Student: The target is a DUF4279 domain-containing protein from Cystobacterineae, possibly just one domain of it. Where does the antibody Fv sit?

Tutor: On a set of strands and their neighbouring loops, where acidic side chains lie among hydrophobic ones. The structures and changes in binding we discuss are all computed, not measured.

Student: The target sequence is: MTHFLNIDLELRGTTGVRELVQALEPSMLVLRVTDTEASLEHREQPQSVEEGLHWLVQVVENLPAEARRHWDACEARTMDVGIQADSQPLATLFPVSRDAMAALLRIGAELLFTVYAPITDRPTRFDGKGA

The starting Fv is: VH: EVQLVESGGGLVQPGGSLRLSCAASGFDVFRALMHWVRQAPGKGLEWVASILPVFGFISYADSVKGRFTISADTSKNTAYLQMNSLRAEDTAVYYCARNILDHGGLKLGKLSIRLVYWGQGTLVTVSS VL: DIQMTQSPSSLSASVGDRVTITCRASQSIDDELAWYQQKPGKAPKLLIYSADNLESGVPSRFSGSRSGTDFTLTISSLQPEDFATYYCQQDESYPATFGQGTKVEIK

This is the structural model for those sequences.
Amino acid sequence: MTHFLNIDLELRGTTGVRELVQALEPSMLVLRVTDTEASLEHREQPQSVEEGLHWLVQVVENLPAEARRHWDACEARTMDVGIQADSQPLATLFPVSRDAMAALLRIGAELLFTVYAPITDRPTRFDGKGA
Amino acid sequence: EVQLVESGGGLVQPGGSLRLSCAASGFDVFRALMHWVRQAPGKGLEWVASILPVFGFISYADSVKGRFTISADTSKNTAYLQMNSLRAEDTAVYYCARNILDHGGLKLGKLSIRLVYWGQGTLVTVSS
Amino acid sequence: DIQMTQSPSSLSASVGDRVTITCRASQSIDDELAWYQQKPGKAPKLLIYSADNLESGVPSRFSGSRSGTDFTLTISSLQPEDFATYYCQQDESYPATFGQGTKVEIK
């Protein structure tokens, strides 16, 4: 079946990225970080896209003022929703409500969906060595 | 609130079988990259096996291929390690661990190993 | 398979000492290296990932660095709770491989 995986928070900026990541760390697992980019996921596993989006917005809205300034200064702030596709059923719904969209706008975040091809199309490095 | 609880360890004869369980709470095992890591008494850590059920990914250490089987029962939110043809060198504390799930890493062709959450371990002793 | 050679296998140090542990990979692994701490009777705890990034909640006295295939864990001022065994682990490819461990003991 097609499944919601998780939401990665993707950040790009020129300054303050590492400081912002430090402020996010209590609530987030840091996936990758450089001086100009970061990827994080929430420490808790959301049960739906909607729930995950609200949790991430709440993390940002609870940031101290200094960290929130670093958030606002980012060039890109993206909620990357991962979905593993399957051939059945023909359709699977991942609703995003008006409230979730409004919450994303309050923090200046964008929504991105990354849909991974069905399992028979696994990436060549899926097992860590390439196919 | 993430918790991992291993069970099923014990004393077993060489050539015997044992099934370890890793009961998970606070997350869905189906969408989690899970590992078994073992540690022989007084020795270092050795990775044994990994599973990511949603992707159908499974990988084994060479030392256990053909003898051990990692699996998951999503209805019970539990990962398993079925150990067959046990040998004295399989004597160890067996830990289950949950990895990060970096779906964005898949765009880069990577499934990184980062063992963030660990269980308490369960002892397996293979002895006559 | 990628071999991880860790040194020293043990060391004795006093509280306040600067401690350095080294791990060498048998081939290039970029920055794909983690460090774990393990206390007797306990599961390992992740300290550092991607060679030099501290895991959440890890004290700033811990640091990691890389020079080619040589990786270093440094404890700038050893504390009583830091007496433990430390393992490096490469995560460039499966199979995941660990160094043999370094036991840090009280002098």

Tutor: Numbering is sequential along each chain, rather than by an antibody scheme. Binder residues carry VH or VL, and unlabelled residues are the target's. Each candidate is compared with the parent sequence, the best design up to that point.

Student: Is the binder predicted to bind better with VH F30Y, F57L, R98T and L101F?

Tutor: No, far worse. In the parent sequence, VH Phe30 rests against His3, VH Phe57 against Phe126 and Asp127, and the VH Leu101 backbone bonds to Glu41. The candidate cannot be placed reliably, so the cause is unclear.

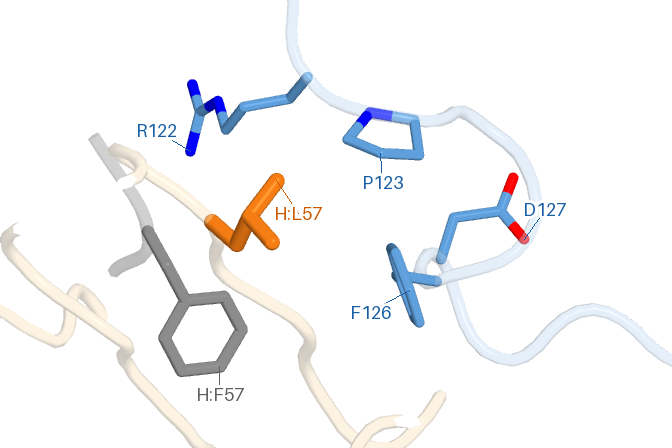
VH F57L near Phe126 and Asp127, with the old side chain gray, the new one orange and target residues blue. Each close-up shows one of several predicted models, with close polar atoms joined by dashes; the discussion ignores those that don't recur across predictions.

Student: Is the VH D28N and F30H candidate a stronger or weaker binder in the predictions?

Tutor: Far weaker. These CDR-H1 positions originally supply a backbone bond to Gln45 and a ring against His3. Histidine may be too polar to replace that ring, but the new binding geometry is too uncertain to tell.

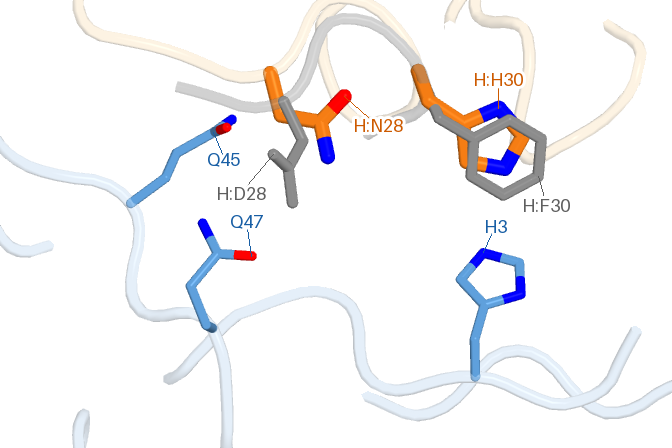
VH D28N and F30H near His3, Gln45 and Gln47.

Student: With VH D102S and VL S93E, is less affinity predicted?

Tutor: No, more, and this becomes the parent sequence. VH Asp102 in CDR-H3 pairs with Arg32 but sits near the equally negative Asp8. Serine gives up the salt bridge, hydrogen-bonds to Asp8 and adds a backbone bond to Glu41. Relieving repulsion probably helps, though VL Glu93, which only grazes Gly128, may contribute.

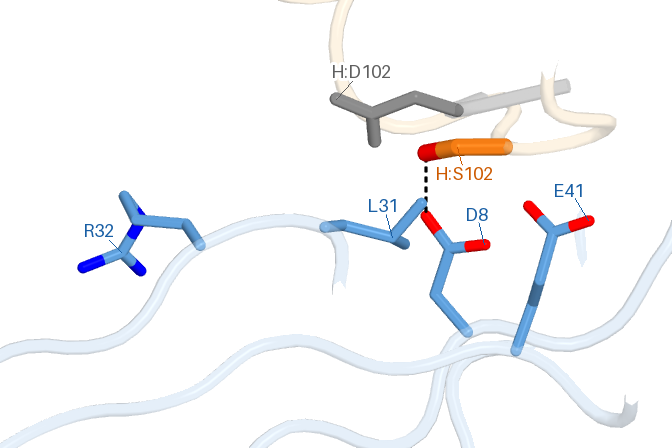
VH D102S among Asp8, Leu31, Arg32 and Glu41.

Student: Are VH I100P and H103N expected to enhance or reduce affinity?

Tutor: They are expected to reduce it. Proline keeps isoleucine's contact with Leu31 and adds Leu29. VH His103, however, nestles among Leu5, Asp8, Asp80, Gly82, Thr114 and Tyr116. The smaller asparagine loses Leu5, Gly82 and Thr114, suggesting an underfilled pocket.

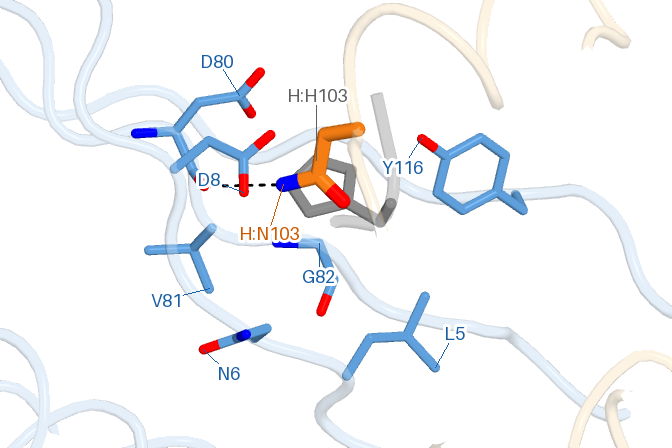
VH H103N among Leu5, Asp8, Asp80, Gly82 and Tyr116.

Student: If we swap in VH F27S and K110F, does the predicted hold differ?

Tutor: Yes, it loosens. Serine hydrogen-bonds to Gln45, but VH Phe27's ring contact there disappears, as does VH Arg31's bond to that side chain. The trade looks poor. At VH 110, lysine skims Phe126, while phenylalanine finds no lasting partner.

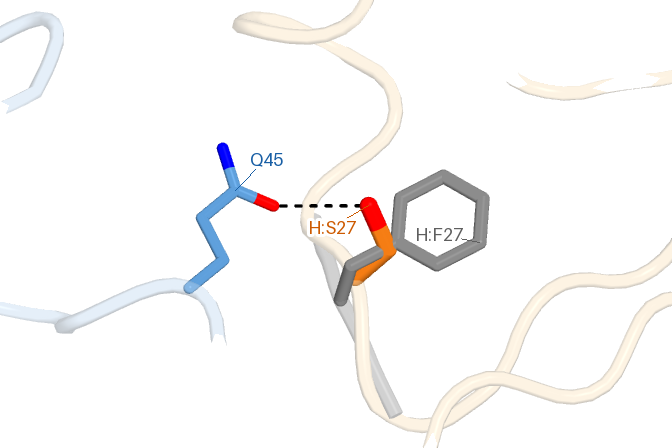
VH F27S beside Gln45.

Student: Do VH G56D and G104R improve predicted binding?

Tutor: No, it is about the same, so the parent sequence stays. Arginine keeps glycine's backbone bond to Asp8 and adds salt bridges with Glu10 and Asp80, while VH 56 still just brushes Ile119. VH Leu106 leaves Tyr116, which, with the cost of stripping water from charges, may offset the gain.

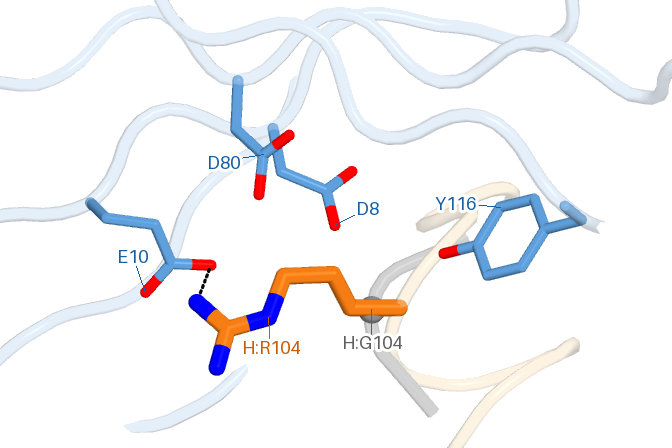
VH G104R near Asp8, Glu10, Asp80 and Tyr116.

Student: Is a candidate with VH F27L, S59G and Y117W plus VL N53I predicted to be stronger or weaker?

Tutor: Much weaker. VH Trp117 leans more fully on Leu29, VH Gly59 comes close to Phe126, and VL 53 still meets Val33. But VH Leu27 hardly reaches Gln45, and VH Arg31 and Leu101 lose contacts there too, a plausible source of the damage.

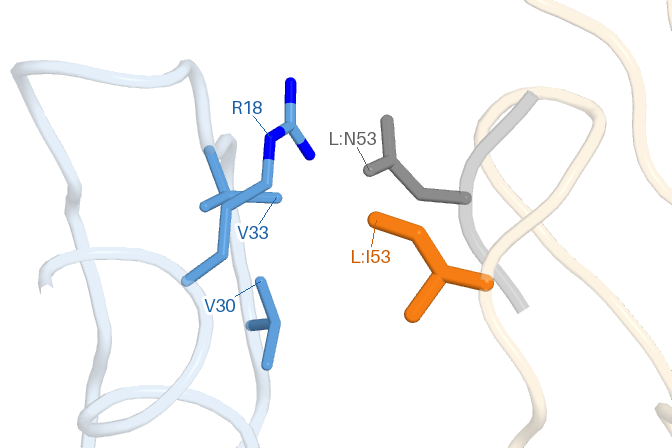
VL N53I near Arg18, Val30 and Val33.

Student: Is less affinity predicted with VH D28Q, F55H and H103Y plus VL E55Q?

Tutor: Yes, much less. VH Gln28 gains a bond to Gln47 and VL 55 stays peripheral, but VH His55 loses Gln84. Tyrosine occupies the VH 103 pocket without histidine's bonds to Tyr116 or the Asp80 and Gly82 backbone. Filling that space is probably not enough.

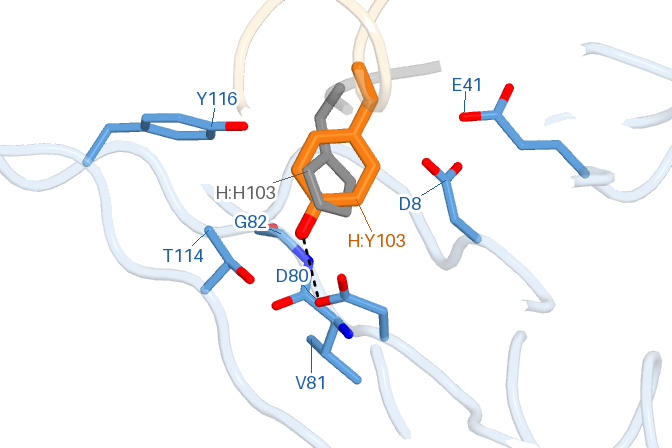
VH H103Y among Asp8, Asp80, Gly82, Thr114 and Tyr116.

Student: Should we expect VH F30E and VL Y49L to enhance or reduce affinity?

Tutor: Expect a large reduction. Glutamate keeps contact with His3 and adds a hydrogen bond, while leucine at framework position VL 49 scarcely reaches Val30, which tyrosine covers. Both changes remove an aromatic surface, and either could be costly.

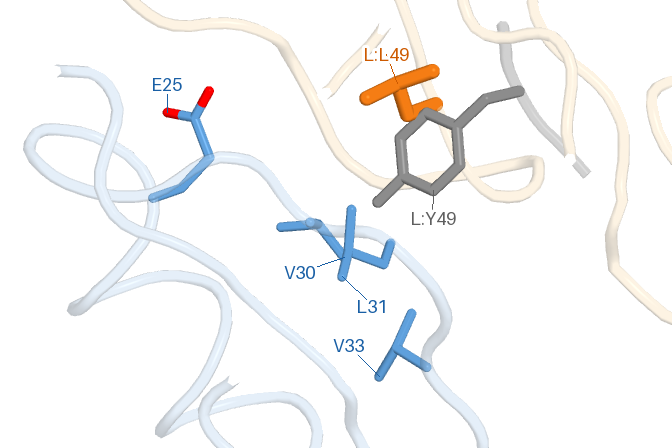
VL Y49L near Val30, Leu31 and Val33.

Student: Does the modelled hold differ with VH F27M and L106I plus VL Y49V and N53L?

Tutor: Yes, it weakens sharply. VH Ile106 adds Phe126 to its Tyr116 contact, and VL Leu53 adds Val30 to Val33. Yet VH Met27 largely withdraws from Gln45, and VL Val49 loses Val30. Extra hydrophobic contacts apparently do not compensate for the missing rings.

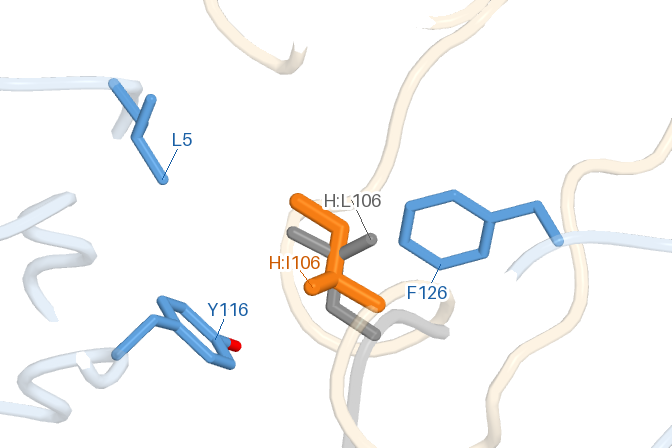
VH L106I near Leu5, Tyr116 and Phe126.

Student: Is predicted binding better with VH F30Y, F57W and Y117M plus VL S56F?

Tutor: No, worse. The larger rings at VH 30 and 57 keep His3 and Phe126, while VH Met117 loses tyrosine's faint contacts. VL Phe56 spreads over Glu25, Pro26 and Arg43 but forfeits serine's hydrogen bond to Arg43. CDR-H3 also loses contacts, so no single cause stands out.

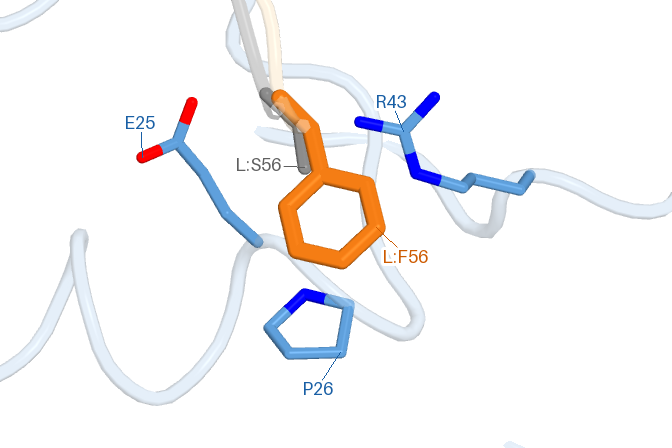
VL S56F near Glu25, Pro26 and Arg43.

Student: Do VH L101D and S102M make a stronger or weaker predicted binder?

Tutor: Weaker. Aspartate bonds to Asn6 but gives up leucine's Gln45 contact and brings negative charge close to Asp8 and Glu41. Methionine loses serine's contacts with Asp8, Leu31 and Glu41. Both repulsion and lost bonds probably count.

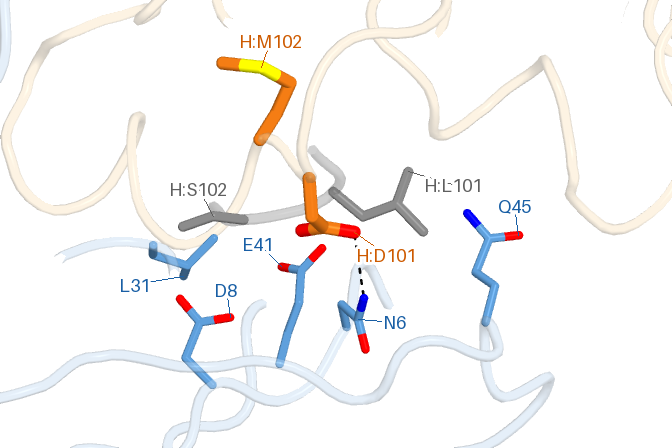
VH L101D and S102M near Asn6, Asp8, Leu31, Glu41 and Gln45.

Student: Is less affinity expected with VH L101K, G109H and L111F plus VL S56R?

Tutor: Yes, far less. The parent sequence has VH Leu101 against Gln45, VH Gly109 and Leu111 by Phe126, and VL Ser56 bonded to Arg43. Arginine might repel Arg43, but no dependable arrangement emerges to test that idea.

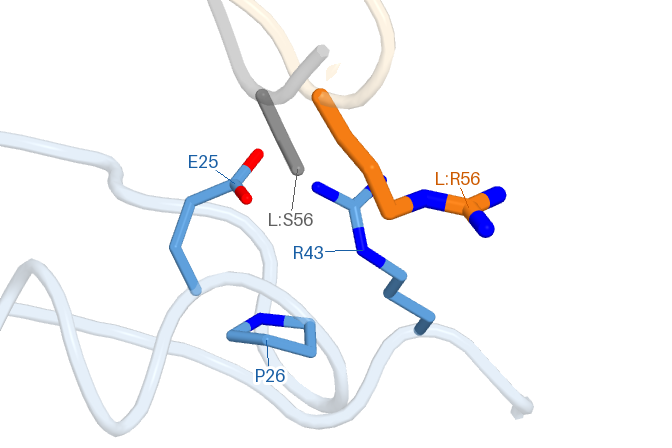
VL S56R near Glu25, Pro26 and Arg43.

Student: Are VH F30Y and G104T expected to be enhancing or reducing?

Tutor: Reducing, by prediction. Tyrosine still meets His3, and threonine adds bonds to Asp8 and Glu10, although VH His103 slips off Thr114. These contacts do not readily explain the loss. F30Y recurs in weaker candidates, but never alone.

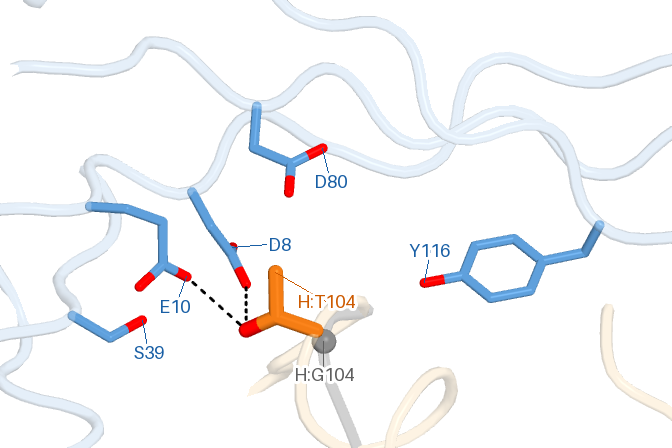
VH G104T near Asp8, Glu10 and Asp80.

Student: If we swap in VH S102H and H103A, does the computed hold differ?

Tutor: Yes, it slackens, and the binder shifts. Histidine at VH 102 loses serine's bonds and only brushes Glu41. Alanine touches Asn6 but abandons VH His103's whole network. Moving the ring one position along seems unable to replace it.

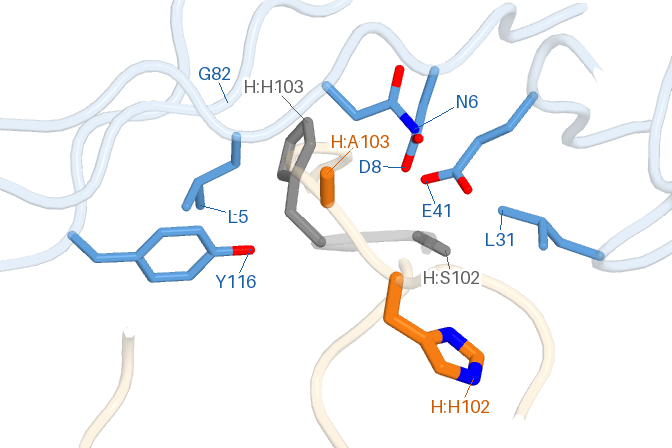
VH S102H and H103A near Asp8, Leu31, Glu41, Gly82 and Tyr116.

Student: Is the binder predicted to bind better with VH G56D, I100P, G104R and K110Q?

Tutor: Yes, better, and all four enter the parent sequence. VH Arg104 bridges to Glu10 and Asp80, and VH Pro100 adds Leu29 to Leu31. VH Asp56 drifts clear of Ile119, while VH Gln110 skims Gly130 and Ala131 instead of Phe126. G56D with G104R was neutral, so I100P, K110Q or both seem to tip the balance, perhaps through proline stiffening the loop.

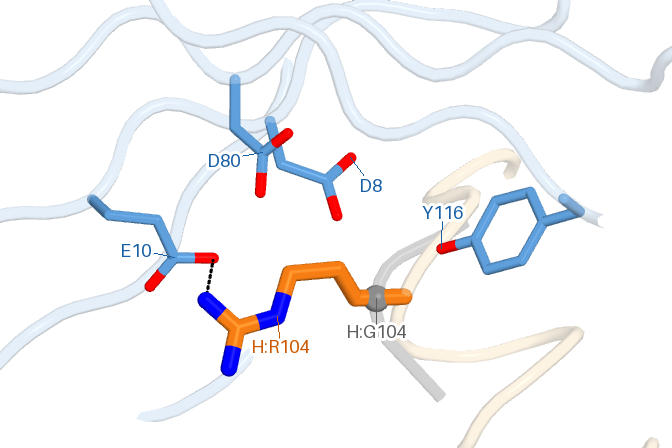
VH G104R beside Asp8, Glu10, Asp80 and Tyr116.

Student: Is the VH R98P and S102W candidate predicted to be stronger or weaker?

Tutor: Far weaker. Proline removes the salt bridge VH Arg98 now makes with Glu41. Tryptophan keeps Asp8 and Leu31, but the binder shifts and the VH 101 and 102 backbones lose Glu41. Bulk or a distorted loop could be responsible.

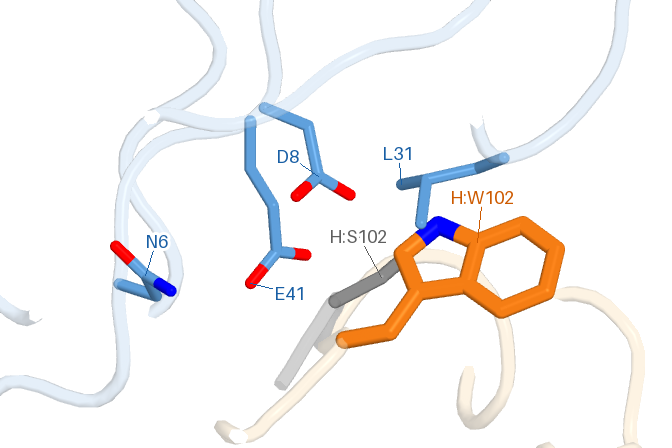
VH S102W near Asn6, Asp8, Leu31 and Glu41.

Student: Which design is best overall?

Tutor: The one carrying VH G56D, I100P, D102S, G104R and K110Q with VL S93E. It is predicted to bind far better than the start, with a confidently modelled interface.

Its sequence is: VH: EVQLVESGGGLVQPGGSLRLSCAASGFDVFRALMHWVRQAPGKGLEWVASILPVFDFISYADSVKGRFTISADTSKNTAYLQMNSLRAEDTAVYYCARNPLSHRGLKLGQLSIRLVYWGQGTLVTVSS VL: DIQMTQSPSSLSASVGDRVTITCRASQSIDDELAWYQQKPGKAPKLLIYSADNLESGVPSRFSGSRSGTDFTLTISSLQPEDFATYYCQQDEEYPATFGQGTKVEIK

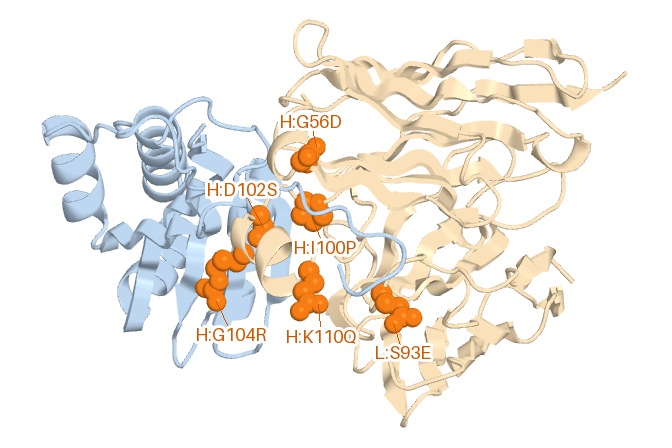
The final complex, with the target pale blue, the binder pale orange and side chains that differ from the start as orange spheres.

Student: What does this target want from a binder?

Tutor: The predictions favor a CDR-H3 fitted to the acidic strands. That means histidine at VH 103 among Asp80, Gly82 and Tyr116, a small, neutral hydrogen-bonding side chain at VH 102 beside Asp8, and arginine at VH 98 for Glu41. VH Pro100 over Leu29 and Leu31 and VH Arg104 facing Glu10 and Asp80 are favored in combination.

Around that core, they favor keeping VH Phe27, Arg31 and Leu101 around Gln45, VH Phe30 on His3, VH Phe57 and Leu111 on Phe126, and VL Tyr49 by Val30 and Leu31. They disfavor negative charge at VH 101 or 102, bulk at VH 102, and replacing VH His103 or those aromatic rings. Since changes always come in groups here, each individual preference remains an inference.